The surface that the binder covered on maize Protein BUNDLE SHEATH DEFECTIVE 2, a chloroplast protein, was made mostly of loops, with a few residues from strands. It combined aromatic and aliphatic side chains with charged groups and accessible backbone.

Target sequence: ATENDQSAKKHQKVKSILCQDCEGNGAIVCTKCEGNGVNSVDYFEGRFKAGSLCWLCRGKREILCGNCNGAGFLGGFLSTFDETAQ

The starting design was a helical minibinder of 76 residues: SDEDAILDVLVDMAQIAITQKGKKSERMLMEKKNRLMRIVENDPRLRELLLRYMKEVIEAVDGDPILIRIYYQIKN

Predicted structure:
Amino acid sequence: ATENDQSAKKHQKVKSILCQDCEGNGAIVCTKCEGNGVNSVDYFEGRFKAGSLCWLCRGKREILCGNCNGAGFLGGFLSTFDETAQ
Amino acid sequence: SDEDAILDVLVDMAQIAITQKGKKSERMLMEKKNRLMRIVENDPRLRELLLRYMKEVIEAVDGDPILIRIYYQIKN
Repeated sequence: ATENDQSAKKHQKVKSILCQDCEGNGAIVCTKCEGNGVNSVDYFEGRFKAGSLCWLCRGKREILCGNCNGAGFLGGFLSTFDETAQ
Repeated sequence: SDEDAILDVLVDMAQIAITQKGKKSERMLMEKKNRLMRIVENDPRLRELLLRYMKEVIEAVDGDPILIRIYYQIKN
């Protein structure tokens, strides 16, 4: 139990699990504007108009991935207590 | 306008639903619900509009369960 599990294992997680939702990007393309940054049609009974900034991403074209919280990877490089063990 | 204020809150709620999880998301969304209720509190027209707008938001965030529960709470 003390052989190779303690200190050396912290760098064995080279094969991080890629976040399936953003495929490593840490953000997903906005599903309403599909990356264009503007509304393609009117929304909310005309309150947000086609051609104006996309109402969901507010023109940013991407939304932070909530699955990985922007990291792009899950559980990967850092095991349970070593996200700061550089 | 009141309609614009409603939409500002709803856009924030959509982004919270996408970027936050669990109890933090629920807490933040309930705070936004309270603000919405103050905006529409004495105007049945605004309340019906809020419910219609919430349907569009819920669809945009792929059926977030916390928003669906909030929609039900407002409707009933």

All structures and binding outcomes described here came from computation, and none was measured.

The binder's helix 1 ran from the target's Arg47 and Phe48, past Trp55 and Leu56, to Ile63 and Leu64. Its helix 3 lay against the target's Phe44 and Glu45 and reached Lys32 and Trp55. Each step introduced substitutions into the running best, initially the starting design.

The first step was Asp4Glu/Arg52Gly. Asp4 in helix 1 had formed a salt bridge with the target's Arg47, and Arg52 in helix 3 another with the target's Glu45. For the binder carrying this pair, predicted association was disfavored relative to the running best. Glu4 only grazed Arg47, and Gly52 made no lasting contact. The lost bridges and glycine's low helix propensity were plausible causes, though the substitutions were not tested separately.

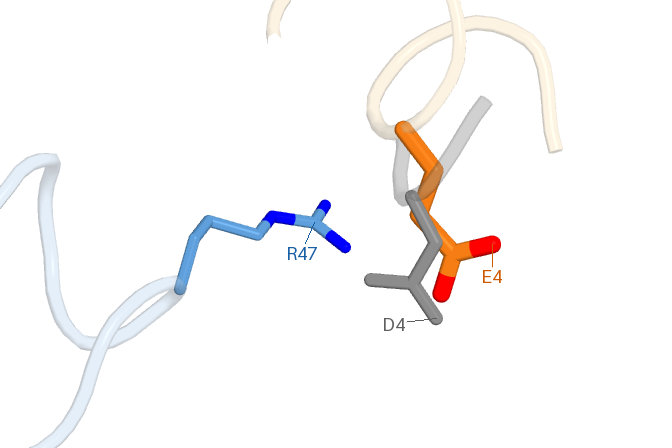
Asp4Glu beside the target's Arg47, with the old side chain in gray, the new one in orange and the target in blue. Here and below, any dashes link polar atoms that lie close in one sampled model; the discussion ignores those that don't recur across predictions.

Val9Ile enlarged a helix 1 residue that had no regular contact with the target. Judged against the running best, the variant's modelled hold was neither firmer nor looser, and it was not kept. Ile9 also stayed off the target, which probably left its extra carbon with nothing to contribute.

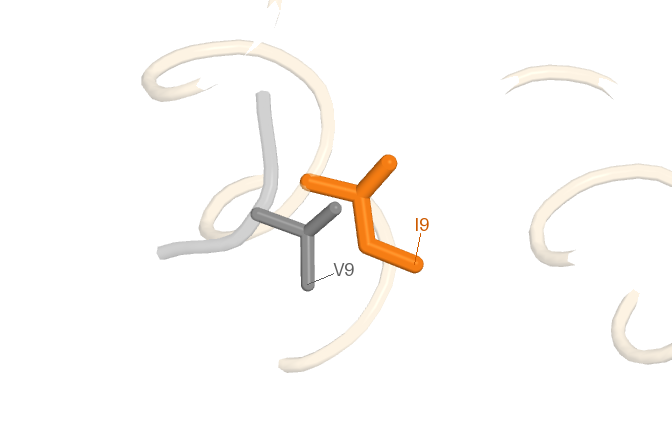
Val9Ile, with no target residue close enough to be drawn.

Lys21Ser/Tyr53Asn came next. Lys21, in a binder loop, had rested on the target's Gly66 and Asn67, while Tyr53 in helix 3 had covered the target's Phe44 and Glu45 and hydrogen-bonded to the Phe44 backbone. Compared with the running best, the pair produced far looser predicted binding. The binder could not be placed reliably, so its new contacts were unknown. Loss of the aromatic ring may have mattered, but so may the shortened loop residue.

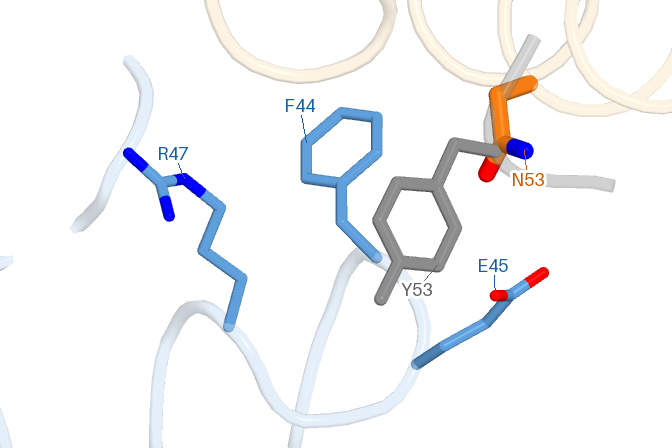
Tyr53Asn with the target's Phe44, Glu45 and Arg47.

Glu41Arg/Gly63Tyr changed a helix 2 residue and a loop residue, neither of which had engaged the target. Computed association was on par with the running best, which stayed in place. The new side chains found no partners either, suggesting that charge and bulk at these sites counted for little.

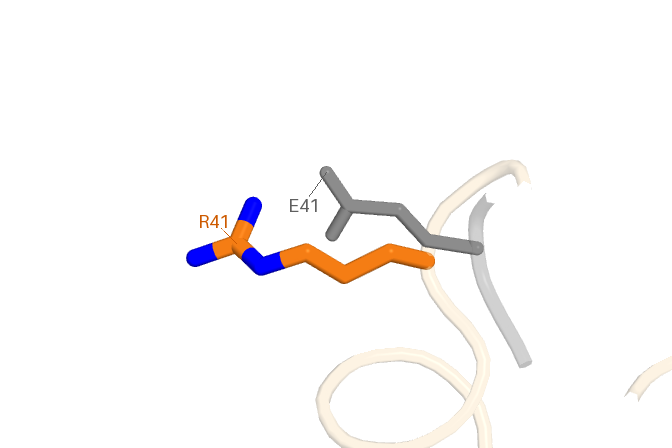
Glu41Arg, with no target residue within drawing range.

Val57Leu lengthened a helix 3 side chain that had leaned on the target's Phe44. The variant's predicted hold was slightly firmer than that of the running best, and it was carried forward. Leu57 kept Phe44 and also reached the target's Trp55. The longer nonpolar side chain probably filled the space between the two rings more fully.

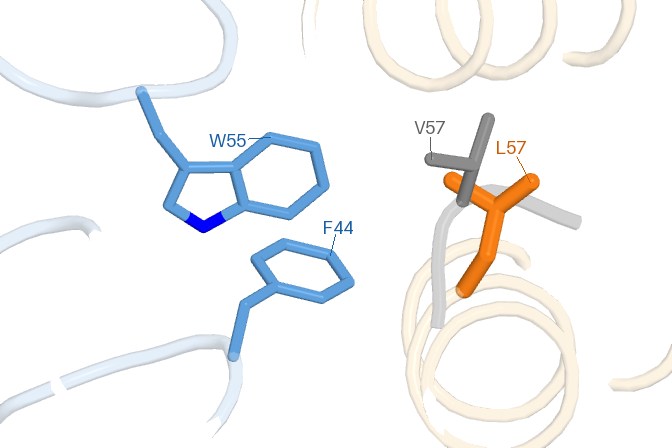
Val57Leu with the target's Phe44 and Trp55.

Ile66Val shortened a helix 4 residue outside the interface. It produced slightly looser modelled binding than the running best and was dropped. Val66 likewise stayed clear of the target, while the salt bridge to the target's Arg58 passed from the binder's Asp12 to its Asp8. The contacts offered no clear explanation for the decline.

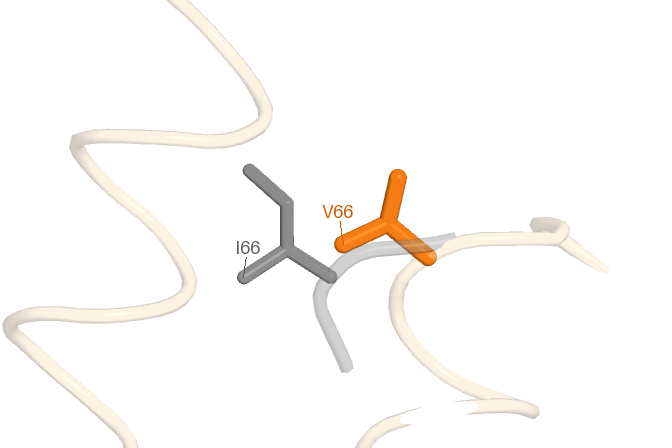
Ile66Val, with no target residue near enough to show.

In Leu7Met/Tyr53Lys, Leu7 of helix 1 had nestled against the target's Phe44, Arg47 and Phe48, and the binder's Tyr53 against the target's Phe44 and Glu45. Predicted association was strongly disfavored relative to the running best. No trustworthy arrangement of the complex emerged. Disturbing two neighbors of Phe44 at once may have undone the packing there, but neither substitution could be singled out.

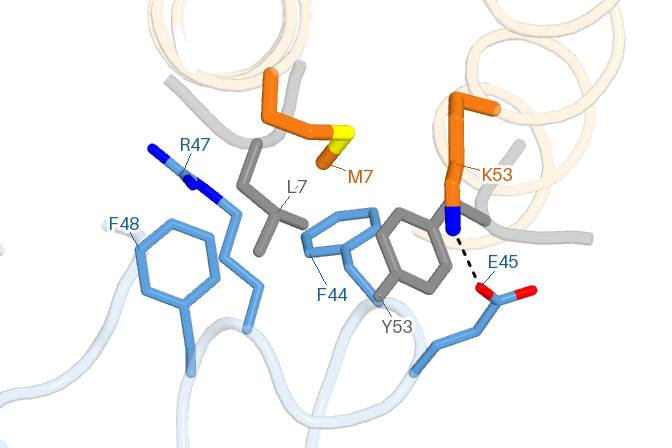
Leu7Met/Tyr53Lys with the target's Phe44, Glu45, Arg47 and Phe48.

Val11Phe/Gln20Asn altered a helix 1 valine that had touched the target's Phe48 and a loop glutamine without a regular partner. Judged against the running best, the computed hold was far looser. Phe11 lay against the target's Arg58 instead, and Asn20 merely brushed the target's Asn69. The binder's Asp12 lost its bridge to Arg58, and its Gln15 lost a hydrogen bond to the target's Leu56 backbone. The ring may have been too bulky for helix 1 to seat as before, although Asn20 could have contributed.

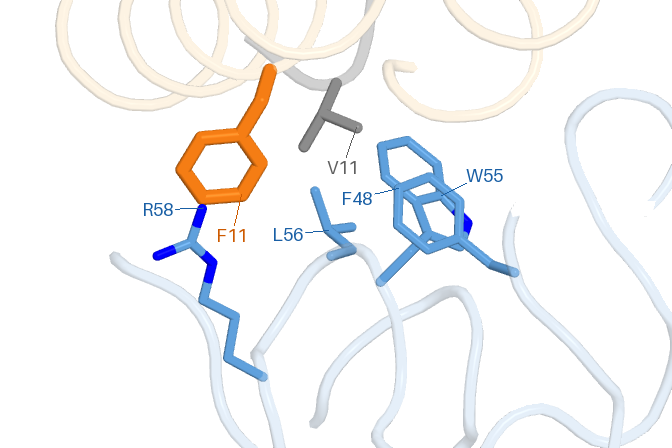
Val11Phe with the target's Phe48, Trp55, Leu56 and Arg58.

Lys33Arg/Tyr72Asn replaced residues in helices 2 and 4 that had stood apart from the target. Predicted binding was equivalent to that of the running best, and the pair was not retained. Both new residues remained outside the interface, consistent with the lack of effect.

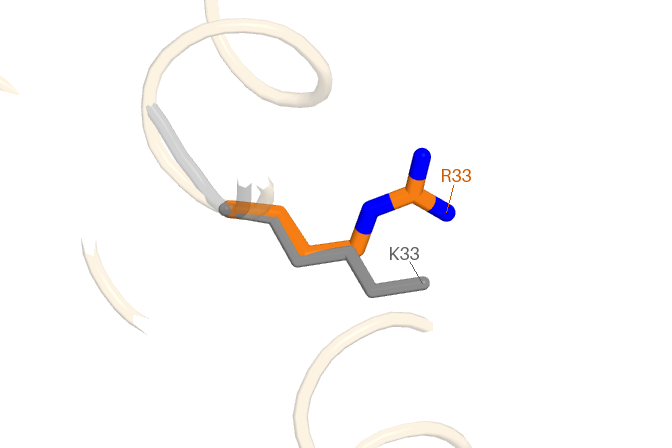
Lys33Arg, with the old binder laid onto the new pose and no target residue close enough to be drawn.

Ala60Leu/Val61Asn changed neighbors in helix 3. Ala60 had touched the target's Lys32 and Trp55, whereas Val61 had made no persistent contact. Modelled association was favored over the running best, and both substitutions were carried forward. Leu60 settled against the target's Tyr43, Phe44 and Trp55 and made a backbone hydrogen bond to Lys32, which Asn61 only skimmed. Fuller burial of the aromatic cluster was the likely reason, though this step alone could not divide the credit.

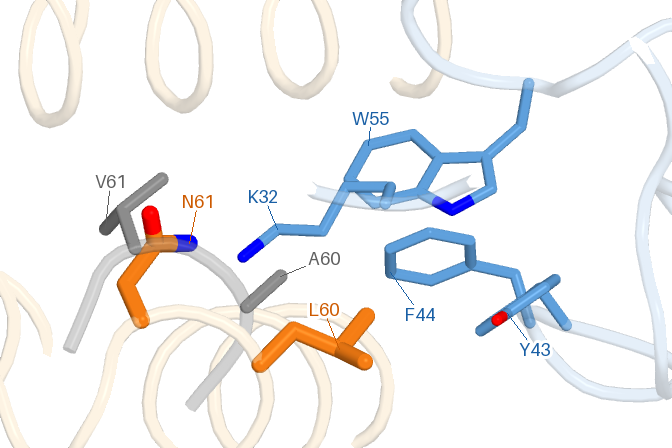
Ala60Leu/Val61Asn with the target's Lys32, Tyr43, Phe44 and Trp55.

Ala14Gly/Glu41Arg removed a helix 1 methyl group that had rested on the target's Trp55 and reversed a helix 2 charge away from the interface. The predicted hold was slightly looser than that of the running best. Gly14 had only a glancing contact with the target's Leu56, Arg41 had none, and the binder's Glu3 lost its bridge to the target's Arg47. These losses may have outweighed the packing gained elsewhere along helix 1.

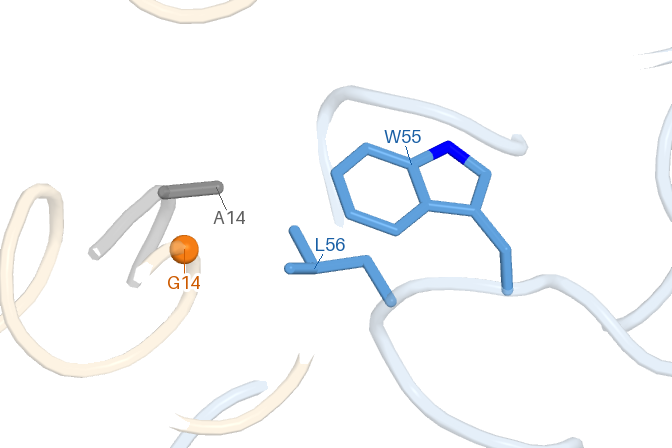
Ala14Gly with the target's Trp55 and Leu56.

Ala14Gly/Ser25Lys took the same methyl group away from the target's Trp55, this time alongside a change to a helix 2 serine with no target partner. The pair produced tighter computed binding and became the running best. Gly14 again scarcely met the target's Leu56, Lys25 made no stable contact, and the binder's Gln15 gained packing against the target's Ile63. That gain had also appeared in the preceding step, so the contacts did not explain the result, and glycine itself could not be credited.

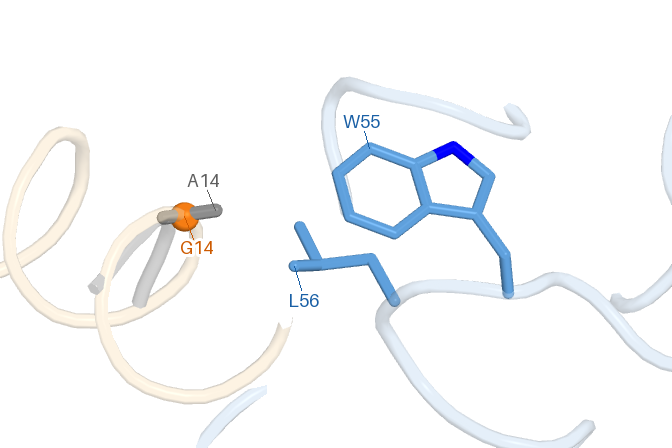
Ala14Gly beside the target's Trp55 and Leu56.

Met37Arg/Tyr53Ser replaced a noncontacting helix 2 methionine and the tyrosine lying on the target's Phe44 and Glu45. Predicted association was on par with the running best, which was retained. Ser53 still touched Phe44 but no longer Glu45. The ring was therefore dispensable in this setting, despite the large declines in the earlier pairs that removed it. Perhaps the binder's Leu57 and Leu60 now covered Phe44 well enough, or perhaps the earlier replacements or their companions had been responsible.

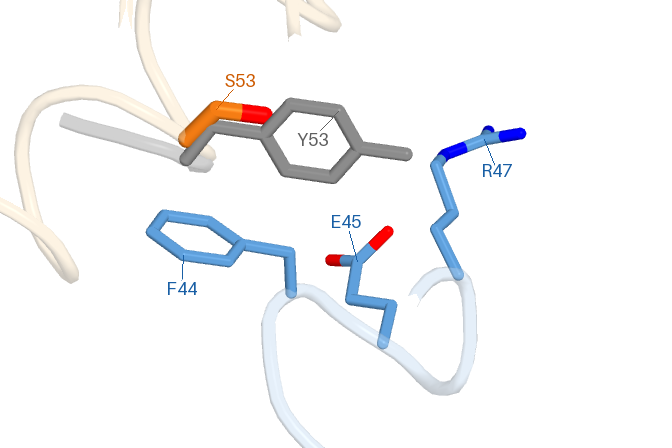
Tyr53Ser with the target's Phe44, Glu45 and Arg47.

Val11Ile/Leu49Arg followed. Val11 had by now come to rest on the target's Trp55 and Leu56, while Leu49 in helix 3 had no regular contact. Against the running best, the modelled hold was neither firmer nor looser, and the pair was set aside. Ile11 met the target's Phe48 and Trp55, and Arg49 formed a salt bridge with the target's Glu45, but the binder's Leu60 lost the target's Phe44. Gains and losses may have cancelled.

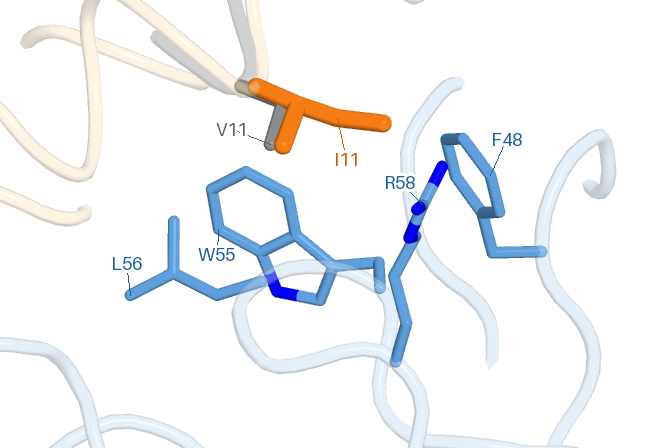
Val11Ile with the target's Phe48, Trp55, Leu56 and Arg58.

Lys75Arg exchanged basic residues at a helix 4 site that had not engaged the target. It produced predicted binding equivalent to that of the running best and was not kept. Arg75 preserved the charge and stayed off the interface, which probably accounted for the result.

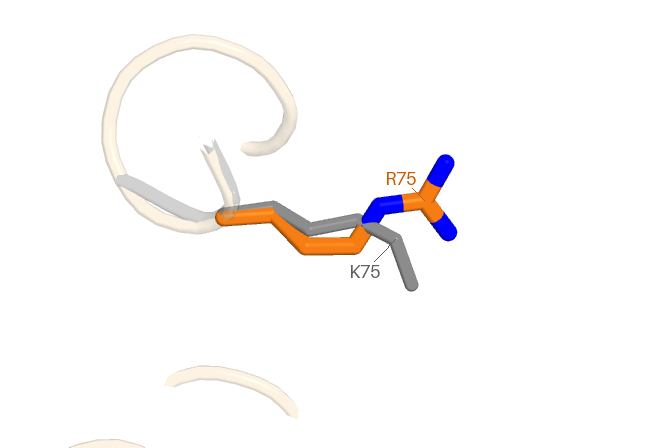
Lys75Arg, with no target residue near enough to appear.

Glu3Asp/Gly14Phe lay wholly in helix 1, where Glu3 had formed a salt bridge with the target's Arg47 and Gly14 had just reached the target's Leu56. Computed association was disfavored relative to the running best. Asp3 kept the bridge, and Phe14 pressed against the target's Lys32, Trp55 and Leu56. However, the binder's Val11 and Gln15 lost their packing on Leu56, and Gln15 also left the target's Ile63. The ring plausibly gained its contacts at its neighbors' expense, although its effect was not isolated.

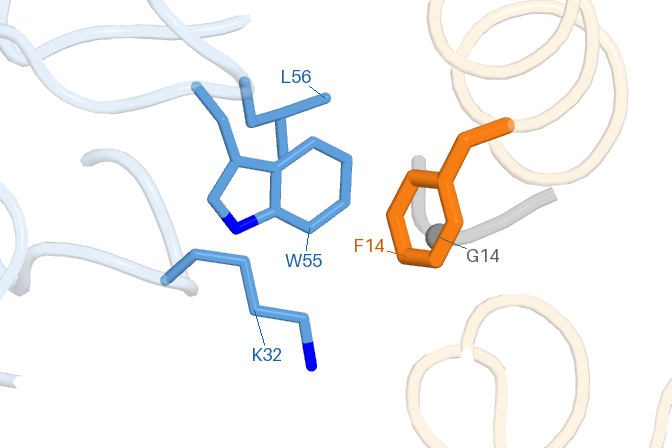
Gly14Phe with the target's Lys32, Trp55 and Leu56.

Leu7Gln put a polar side chain where leucine had met the target's Phe44, Arg47 and Phe48. The predicted hold was about as firm as that of the running best, and leucine stayed. Gln7 gave up Phe44 but still lay against Arg47 and Phe48, and it hydrogen-bonded to Arg47. The polar interaction may have repaid the lost nonpolar contact.

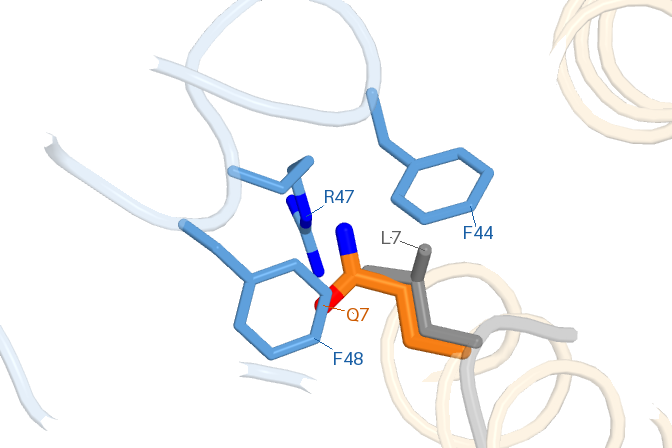
Leu7Gln with the target's Phe44, Arg47 and Phe48.

Asn61Val restored the original helix 3 residue where asparagine had lightly touched the target's Lys32. Modelled binding was equivalent to that of the running best, so Asn61 remained. Val61 made no lasting contact. The indifference of this position pointed to Leu60 as the source of the gain from Ala60Leu/Val61Asn.

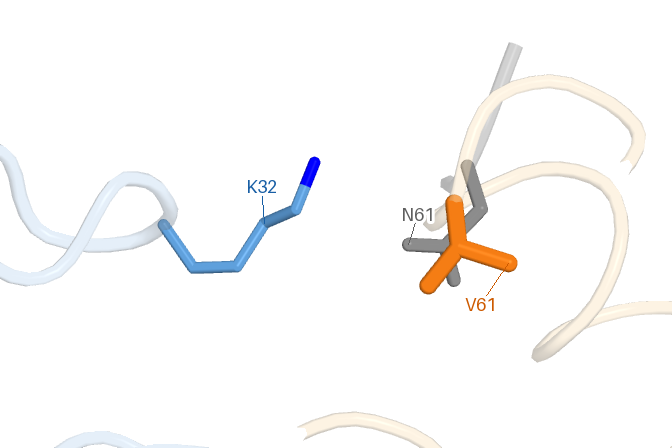
Asn61Val with the target's Lys32.

The best design overall carried Ala14Gly/Ser25Lys/Val57Leu/Ala60Leu/Val61Asn. Its predicted binding was far better than that of the starting design, and its interface was modelled with moderate confidence.

Final sequence: SDEDAILDVLVDMGQIAITQKGKKKERMLMEKKNRLMRIVENDPRLRELLLRYMKELIELNDGDPILIRIYYQIKN

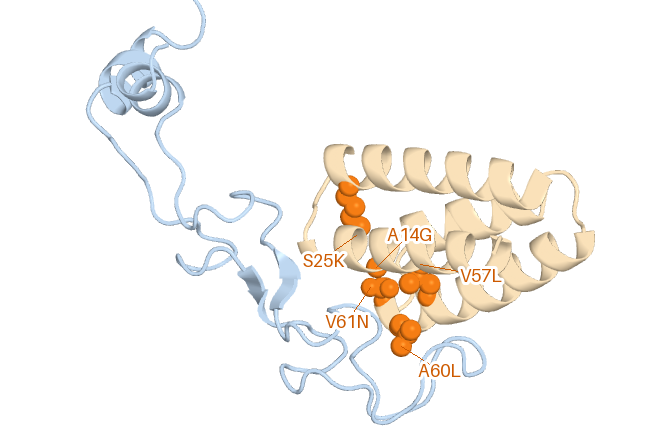
The whole final complex, with the target in pale blue, the binder in pale orange and the side chains that differ from the start as orange spheres.

The predictions most clearly favored aliphatic coverage of the target's Tyr43, Phe44 and Trp55, supplied by leucine at binder position 60 and, more modestly, at 57. Nearby, the binder's Glu56 hydrogen-bonded to the Phe44 backbone. Along helix 1, the favored designs had valine or isoleucine at 11, a small residue at 14, and Gln15 bonded to the target's Leu56 backbone. Complementary charges completed the best interface, pairing the binder's Glu3 and Asp4 with the target's Arg47, and its Asp8, Lys21 and Arg52 with the target's Arg58, Asp21 and Glu45, respectively.

Binder position 7 accepted leucine or glutamine, and position 53 tyrosine or serine, at least with Leu57 and Leu60 present. Substitutions away from the interface usually mattered little. The predictions argued against phenylalanine at 11 or 14, asparagine or lysine at 53, and giving up the salt bridges at 4 and 52 together, although each of these cautions rested on paired substitutions.